Worked Problems in Minibinder Design Against a Septum Formation Protein

The target is the septum formation-related domain-containing protein from Actinomycetes; the sequence may be one domain of it.

Target sequence: MTPQRLQTLWWSWASSAAPGQSPVEDATGQYCGDSQPFGVWLVAGTASGTADRHCQVPAALPLAGPAAAQVTKDQNDCAAFLAAAKGEVLLDGKPVQLEKMEPTKITYETEQGSKEGFSCGLWFRANPLSPGQHTLTLRGSSGSFANEVNYDLAVVKL

Starting binder, the first incumbent: METLNEIVRRQAKRETKNFKEPSPDISYEDFKGYNPLVVVQYLRSQGQKALNKGDTELVEKIHKIIREIIEKNPELFKKAIEE

The predicted pose of the binder on its target:
Amino acid sequence: MTPQRLQTLWWSWASSAAPGQSPVEDATGQYCGDSQPFGVWLVAGTASGTADRHCQVPAALPLAGPAAAQVTKDQNDCAAFLAAAKGEVLLDGKPVQLEKMEPTKITYETEQGSKEGFSCGLWFRANPLSPGQHTLTLRGSSGSFANEVNYDLAVVKL
Amino acid sequence: METLNEIVRRQAKRETKNFKEPSPDISYEDFKGYNPLVVVQYLRSQGQKALNKGDTELVEKIHKIIREIIEKNPELFKKAIEE
Repeated sequence: MTPQRLQTLWWSWASSAAPGQSPVEDATGQYCGDSQPFGVWLVAGTASGTADRHCQVPAALPLAGPAAAQVTKDQNDCAAFLAAAKGEVLLDGKPVQLEKMEPTKITYETEQGSKEGFSCGLWFRANPLSPGQHTLTLRGSSGSFANEVNYDLAVVKL
Repeated sequence: METLNEIVRRQAKRETKNFKEPSPDISYEDFKGYNPLVVVQYLRSQGQKALNKGDTELVEKIHKIIREIIEKNPELFKKAIEE
């Protein structure tokens, strides 16, 4: 899956929820399974602060998501966000390599219709997890943006 | 060209209004005639909600229905995963 396709899927997933039900705004993980695609399981940071989430995850799917991500109208704004971005992803307490995704033009779905923008950030991908309990921590910052999400993942064979 | 994920998102707005809410008597038969991808996406969401309520019996019933749908539509789900 290309960086453009992954970022398009993710922003569509994050932006298509009803108000207050987005995976980014989710304080508990109750919405983490809503509208998930079929070839990848997406995970989300938060707009600010911290969140602790409990999610069921299908065992056969790779995971992907950002430590720090933004979509902007102006390509230079995304480049500035990325240049200042720092991130860390821990899977079962072990660091996962982050992929630096340069500003890429995407068209993504929102609740109010289709939008265009430049998407960029620090992203991770992980192979499918074994059935059972796992932990996933997403930390990221850029300028005044900072977030941390701690997932307890219940991986189930479906 | 519209992807399967985009098709499912559009159809979900139309079809999920008609879906039976999960209850102890829920079964595979309740979802016949709908798009299997839309049904699985809906049931994944409902499984999480049942888990949040601590209803482990309902979670297991939902999971059994999901497995049956995938087993009965193997080429469709293979295609959706590869997209």

Every structure and every outcome below is computed, and none of the binding effects has been tested in the laboratory.

If the binder takes V40A on helix 2 and R67S on helix 3, does it hold the target more firmly than the starting design?
Result: No, less firmly, by prediction. The starting design stays the incumbent. Residue 40 makes only slight contact with the target's F38 before and after. The clearer change is at 67, where arginine lies against the target's L158 and serine just grazes it. Serine's shorter side chain probably gives up that contact, though the two substitutions are not separated.

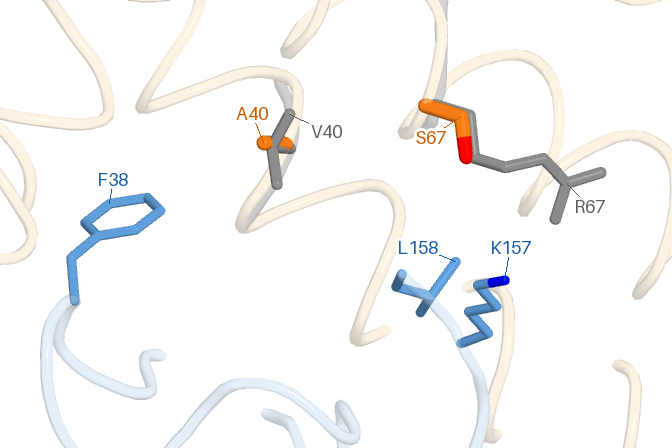
Close-up of V40A and R67S with the target's F38, K157 and L158; the old side chains are gray, the new ones orange and the target's residues blue. Dashes in these pictures mark polar contacts in a single prediction; the text counts only contacts that most of the models share.

Give a verdict on R9M, on helix 1, together with R67Y, on helix 3: tighter, looser or the same binding?
Result: Looser, in the model's estimate, and the incumbent is unchanged. M9 still sits against the target's E109, as R9 does, while Y67 loses steady contact with the target. Binder residue R44 gains the target's P58. One likely cost is charge: methionine cannot offer acidic E109 the positive charge that arginine brings.

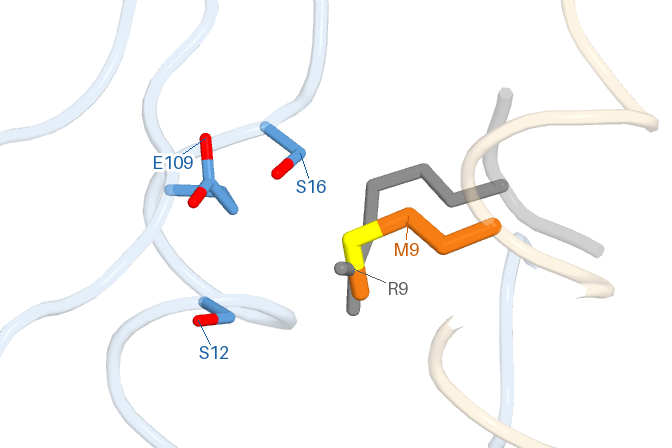
Close-up of R9M with the target's S12, S16 and E109.

Choose one label for N5L on helix 1 plus L37A on helix 2: beneficial, detrimental or neutral.
Result: Detrimental, and by a large predicted margin; the incumbent stays. L5 keeps N5's contact with the target's P37, and A37 still meets the target's F38. Binder R9 gains a hydrogen bond to the backbone of S35 and Q41 reaches F38, but S45 no longer rests against D34. Alanine's smaller apolar surface probably covers F38 less well, though N5L may share the blame.

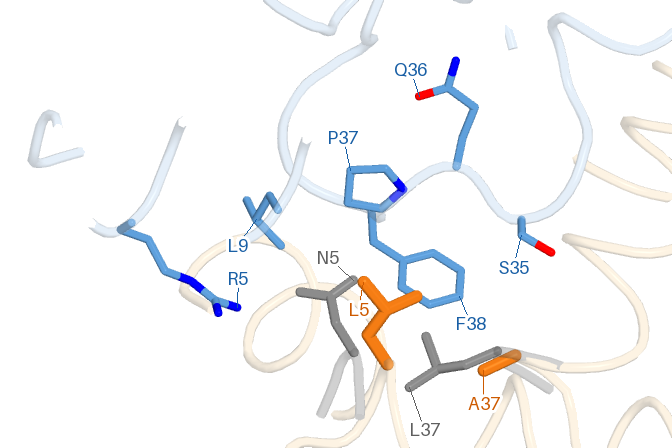
Close-up of N5L and L37A with the target's R5, L9, S35, Q36, P37 and F38.

Is a design with L37K (helix 2), I66T (helix 3), A80Y (helix 4) and E83Q (the C-terminal loop) likely to strengthen binding?
Result: No, it is predicted to weaken it greatly, so the incumbent remains. The model gives no trustworthy placement for this variant, so its new contacts cannot be read. In the incumbent, L37 and A80 both lie against the target's F38, I66 touches L158 lightly, and E83 bonds to R5 through its own backbone. Lysine's charge is probably a poor match for apolar F38, but four substitutions arrive together.

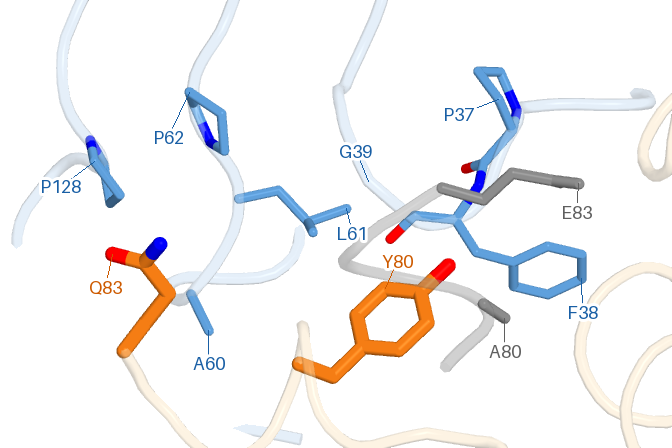
Close-up of A80Y and E83Q, with the variant laid onto the earlier design's pose, and the target's P37, F38, G39, A60, L61, P62 and P128.

Where does the variant with R9K on helix 1 and R44S on helix 2 land relative to the incumbent?
Result: Far below it, by prediction, and the incumbent is kept. Again there is no reliable pose to inspect. R9 rests against the target's E109 in the incumbent, while R44 makes light contacts around G33, P37, F38, W41, P58 and L61. Lysine keeps the positive charge at 9, so the loss of R44's long side chain may matter more, but nothing here isolates it.

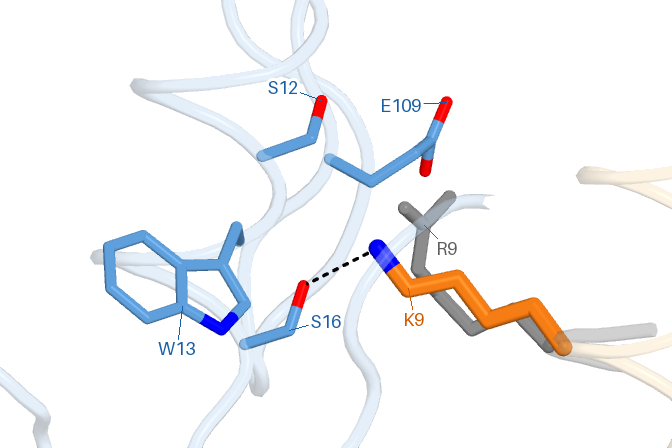
Close-up of R9K with the target's S12, W13, S16 and E109.

Does pairing R67K, on helix 3, with I81Y, on helix 4, affect how the binder binds the target?
Result: It doesn't appear to; predicted binding is about the same, and the incumbent is retained. K67 keeps R67's contact with the target's L158. Y81 leaves G39 and settles against F38 and L61 instead, while R44 gains P58. The likely reading is that one apolar contact replaces another with little net change.

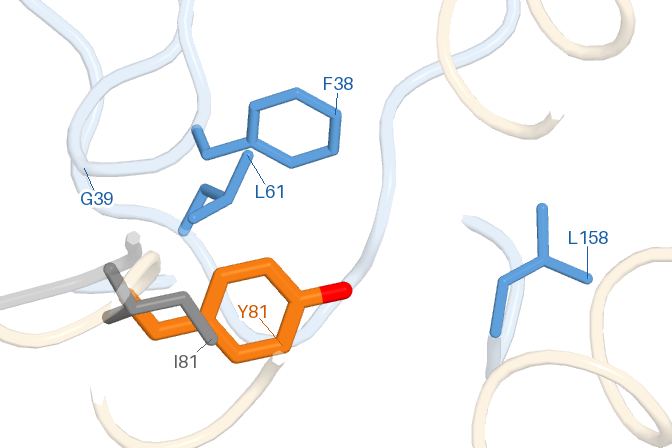
Close-up of I81Y with the target's F38, G39, L61 and L158.

With the neighboring substitutions L51Y and N52Q on helix 2, does the binder grip the target more firmly?
Result: Yes, more firmly, by prediction, and this design becomes the incumbent. Y51 keeps L51's contact with the target's Q56 and adds A154. Q52 stays against Q30 and gains hydrogen bonds to the backbone of G29 and H54. There are costs: Q48 loses its own bond to H54's backbone, and H63 leaves V156. Glutamine's longer polar side chain probably helps it reach those backbone groups, but the pair is only tested jointly.

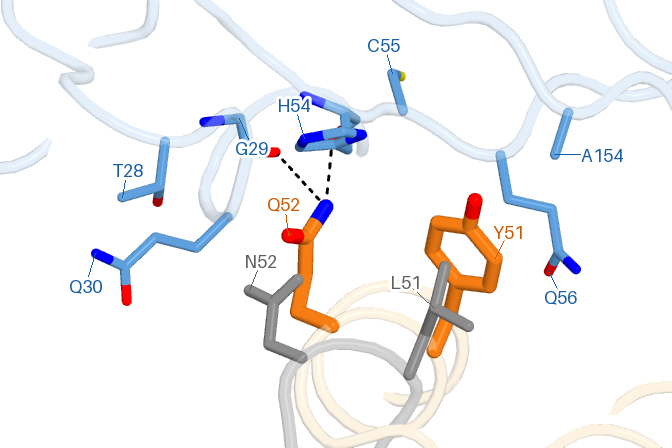
Close-up of L51Y and N52Q with the target's T28, G29, Q30, H54, C55, Q56 and A154.

Give a verdict on R44Q, Q48N and Y51L, all on helix 2, with H63R on helix 3: tighter, looser or the same?
Result: Looser, the model predicts, so the incumbent holds its place. Q44 loses R44's hydrogen bond to the backbone of the target's P37. N48 keeps its bond to Q56's backbone but gives up G33 and C55. L51 loses A154 while touching H54 and C55, and R63 trades a bond to Q56 for one to K157's backbone. Asparagine's shorter side chain plausibly explains the reduced contact at 48; the overall loss cannot be assigned to one residue.

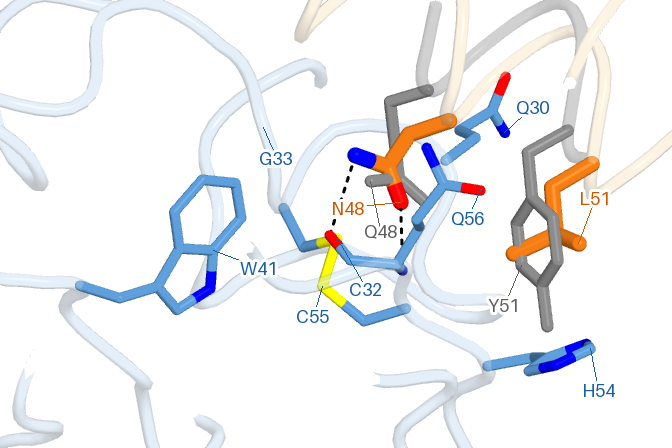
Close-up of Q48N and Y51L with the target's Q30, C32, G33, W41, H54, C55 and Q56.

Choose a label for L37V and S45R on helix 2 with F77G and I81Y on helix 4: beneficial, detrimental or neutral.
Result: Detrimental, with a large predicted loss; the incumbent stands. The variant has no dependable modelled pose. In the incumbent, L37, F77 and I81 all lie against the target's F38, and S45 hydrogen-bonds to D34. Glycine has no side chain to replace F77's aromatic ring, which probably strips apolar cover from F38, although the other three changes cloud the picture.

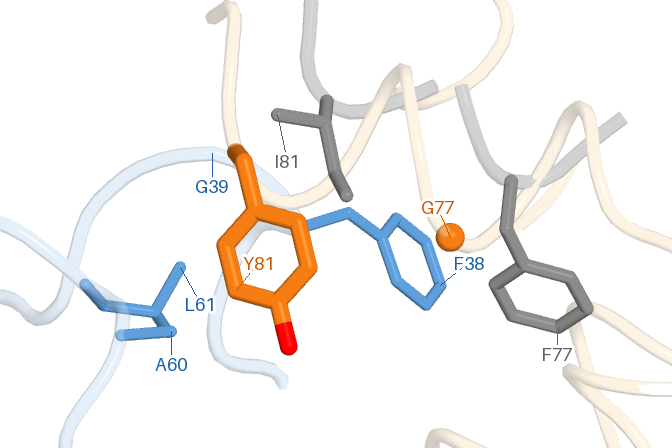
Close-up of F77G and I81Y, with the variant laid onto the earlier design's pose, and the target's F38, G39, A60 and L61.

Is the combination of L37W, Y51Q and Q52L on helix 2 with E83L in the C-terminal loop likely to strengthen binding?
Result: No, it is expected to weaken it greatly, and the incumbent is not replaced. W37 still meets the target's F38, and L83 gains M1, V40 and P62. Q51 hydrogen-bonds to Q56 but loses A154. L52 lies against T28, G29 and Q30, yet loses both backbone hydrogen bonds, because leucine's side chain cannot form them. That is a plausible part of the loss, not a full account of its size.

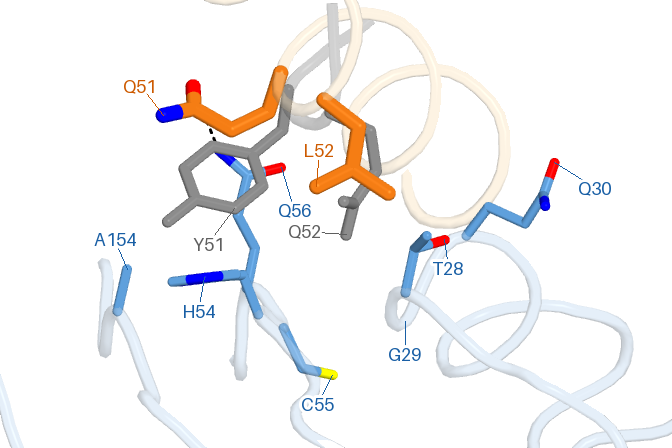
Close-up of Y51Q and Q52L with the target's T28, G29, Q30, H54, C55, Q56 and A154.

Where does a design with Y51L and Q52E on helix 2 and H63R and R67K on helix 3 land relative to the incumbent?
Result: Far below it, by prediction; the incumbent carries on. L51 keeps the target's Q56 but not A154. E52 loses the hydrogen bonds to the backbone of G29 and H54 and only skims Q30. R63 loses its bond to Q56, and K67 has no lasting contact, although the same lysine keeps L158 in an earlier design. Glutamate's negative charge probably suits this spot less well than neutral glutamine, but it does not act alone.

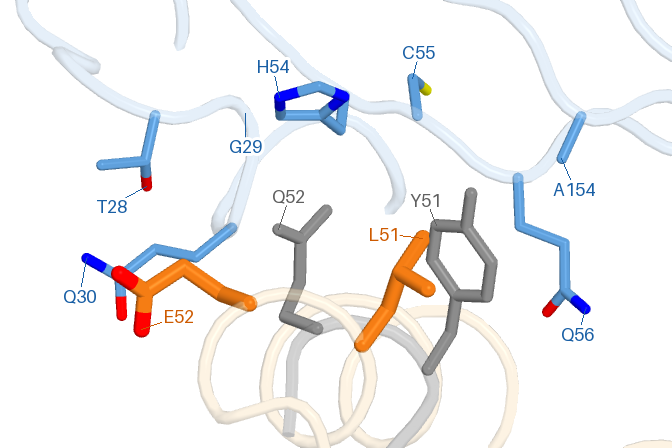
Close-up of Y51L and Q52E with the target's T28, G29, Q30, H54, C55, Q56 and A154.

Does joining R9N, on helix 1, to Q41K, K49T and Y51N, on helix 2, affect how the binder binds the target?
Result: It seems to: binding weakens greatly in the prediction, and the incumbent is unchanged. No pose can be relied on here. What is at stake is clear from the incumbent: R9 lies against the target's S12 and E109, Q41 touches S35 and hydrogen-bonds to Q36's backbone, and Y51 covers Q56 and A154. Asparagine lacks arginine's positive charge near E109, a probable cost among several.

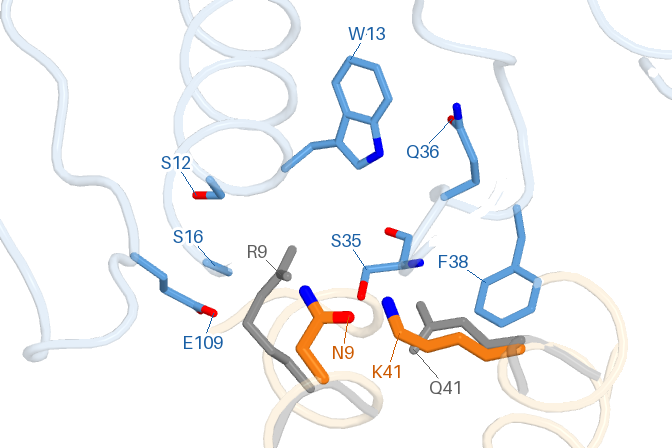
Close-up of R9N and Q41K, with the variant laid onto the earlier design's pose, and the target's S12, W13, S16, S35, Q36, F38 and E109.

If Q41Y and Y51L are made together on helix 2, does the binder hold on more firmly?
Result: No, far less firmly, by prediction, and the incumbent remains. Y41 hydrogen-bonds to the target's S35 but loses Q41's bond to the backbone of Q36. L51 keeps Q56 and loses A154. Q48 gains hydrogen bonds to the backbone of G29 and H54, so some contacts improve. Losing tyrosine's larger aromatic surface at 51 may hurt, but the contacts do not explain so large a drop.

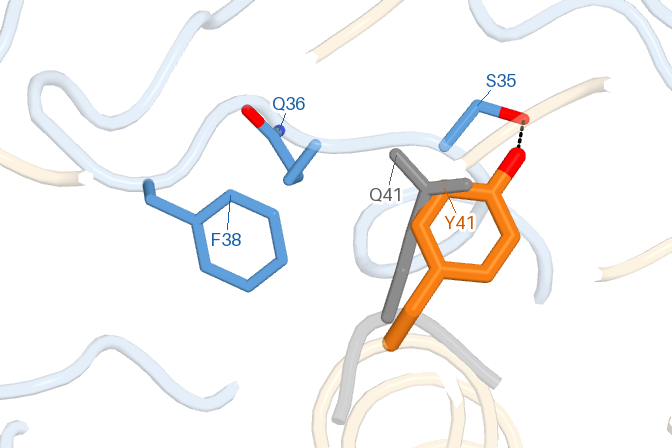
Close-up of Q41Y with the target's S35, Q36 and F38.

Give a verdict on S23D in a loop, S45G and G47S on helix 2, and A80V on helix 4: tighter, looser or the same?
Result: Tighter, by prediction, and this design takes over as the incumbent. D23 has no steady contact with the target, as S23 had none. G45 gives up S45's hydrogen bond to the target's D34. S47 hydrogen-bonds to Q56 through both its backbone and its side chain, and V80 stays against F38. R44 also gains F38, W41 and a bond to Q36's backbone. Serine's polar side chain, absent in glycine, probably helps, but no single substitution is shown to be responsible.

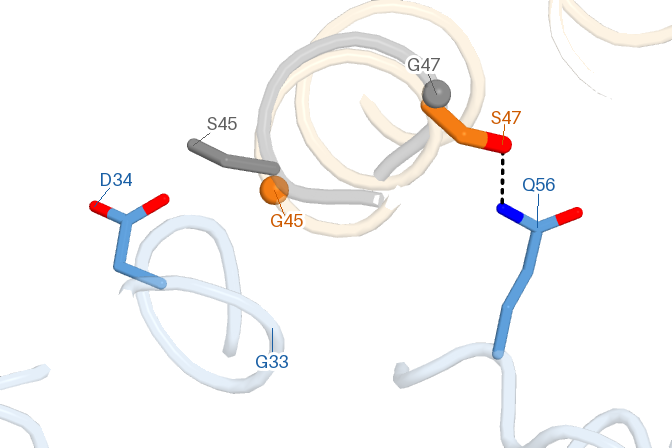
Close-up of S45G and G47S with the target's G33, D34 and Q56.

Choose one label for Q41L with G45N, both on helix 2: beneficial, detrimental or neutral.
Result: Detrimental, the model predicts, so the incumbent is kept. L41 retains the target's F38 but loses S35 and the hydrogen bond to Q36's backbone. N45 now rests against D34. Elsewhere, V8 and R44 both lose F38, and R9 moves from E109 to S35. Leucine's side chain cannot hydrogen-bond, which likely accounts for part of the loss.

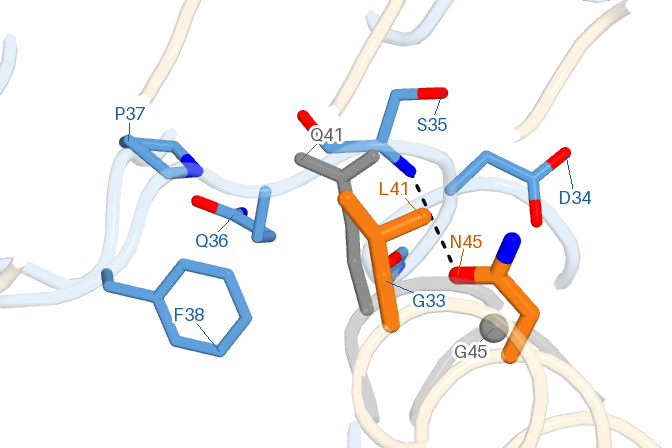
Close-up of Q41L and G45N with the target's G33, D34, S35, Q36, P37 and F38.

Is a design with R44L, S47L and Q48Y on helix 2 and V59Y on helix 3 likely to strengthen binding?
Result: No, it probably weakens it, and the incumbent stays in place. L44 and L47 lose the hydrogen bonds made by R44 and S47 and merely graze the target's L158. Y48 loses Q48's bonds to the backbone of G29, H54 and Q56, keeping only light contact with G33 and Q56. Y59 shifts from a faint touch on Q56 to one on L158. Replacing polar side chains with leucine probably costs binding, though the four changes are not separated.

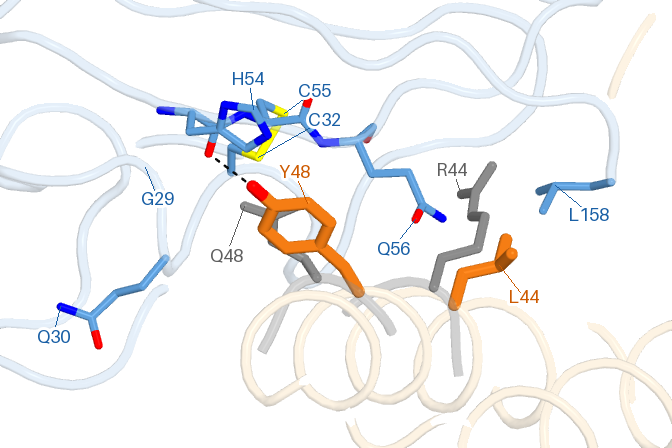
Close-up of R44L and Q48Y with the target's G29, Q30, C32, H54, C55, Q56 and L158.

Where does the variant with G45R and Q52L, both on helix 2, land relative to the incumbent?
Result: Below it, by prediction; the incumbent is retained. R45 gains contact with the target's D34, and R9 forms a salt bridge with E109. Against that, L52 touches Q30 and H54 but loses Q52's hydrogen bonds to the backbone of T28 and H54, and R44 loses its bond to Q36's backbone. The apolar leucine probably fails to repay those lost bonds, even with new contacts nearby.

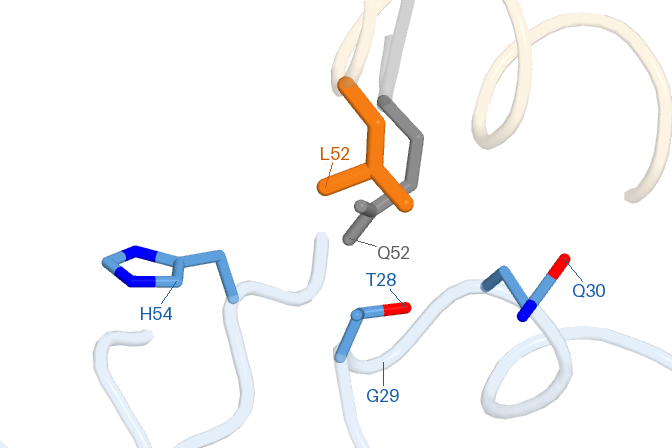
Close-up of Q52L with the target's T28, G29, Q30 and H54.

Does Q48R on helix 2, made with I66S on helix 3, affect how the binder binds the target?
Result: It seems to: binding weakens greatly in the prediction, and the incumbent stands. The binder is modelled in a different pose. R48 abandons Q48's contacts and instead forms a salt bridge with the target's E148, close to the like-charged R139. S66 has no steady contact. Arginine's added charge and bulk probably do not fit where neutral Q48 sits, but I66S may contribute.

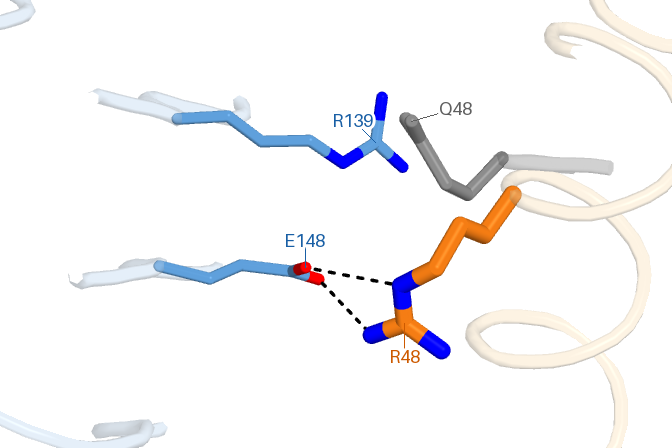
Close-up of Q48R, with the old binder laid onto the new pose, and the target's R139 and E148.

The best design overall is therefore the one that joins L51Y and N52Q to S23D, S45G, G47S and A80V. It is predicted to bind far better than the starting design.

Final binder sequence: METLNEIVRRQAKRETKNFKEPDPDISYEDFKGYNPLVVVQYLRGQSQKAYQKGDTELVEKIHKIIREIIEKNPELFKKVIEE

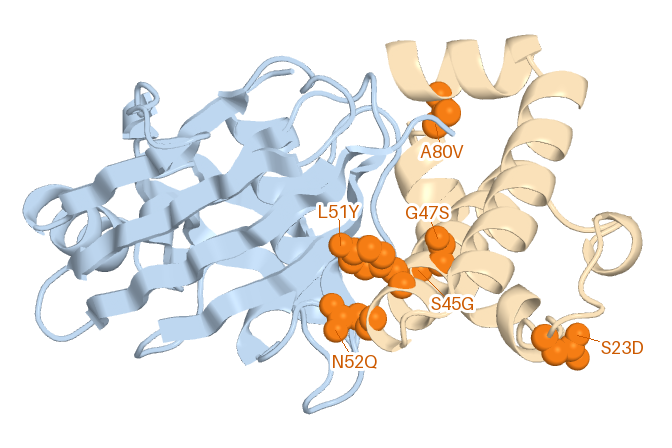
The whole final complex, with the target pale blue, the binder pale orange and the side chains that differ from the start shown as orange spheres.

What does this target want from a binder? The predictions favor an apolar cluster around the target's F38, built from L37, F77 and V80 with help from V8 and V40. Every replacement tried at 37, whether smaller, larger or charged, falls in a much weaker design, but always with other changes. Position 81 looks more tolerant: tyrosine is neutral in one pairing.

Along helix 2, the predictions favor polar side chains that reach the target's backbone: Q41 toward Q36, R44 toward Q36 and P37, Q48 toward G29, H54 and Q56, and Q52 toward T28 and H54. No replacement tried at these four positions from the best design of its moment improves the prediction, except N52Q, which creates Q52. Leucine at 41, 44 or 52 is best avoided, as are glutamate at 52 and arginine at 48. S47 adds bonds to Q56, and an aromatic Y51 suits Q56 and A154; leucine, glutamine and asparagine there all appear in weaker designs.

On helix 1, keep R9 near acidic E109. Even lysine at 9 accompanies a large loss, though R44S is present too. At 67, a long basic side chain can rest against L158, while serine and tyrosine lose that contact. Most of these lessons come from combined substitutions, so they are best treated as leads to test one at a time.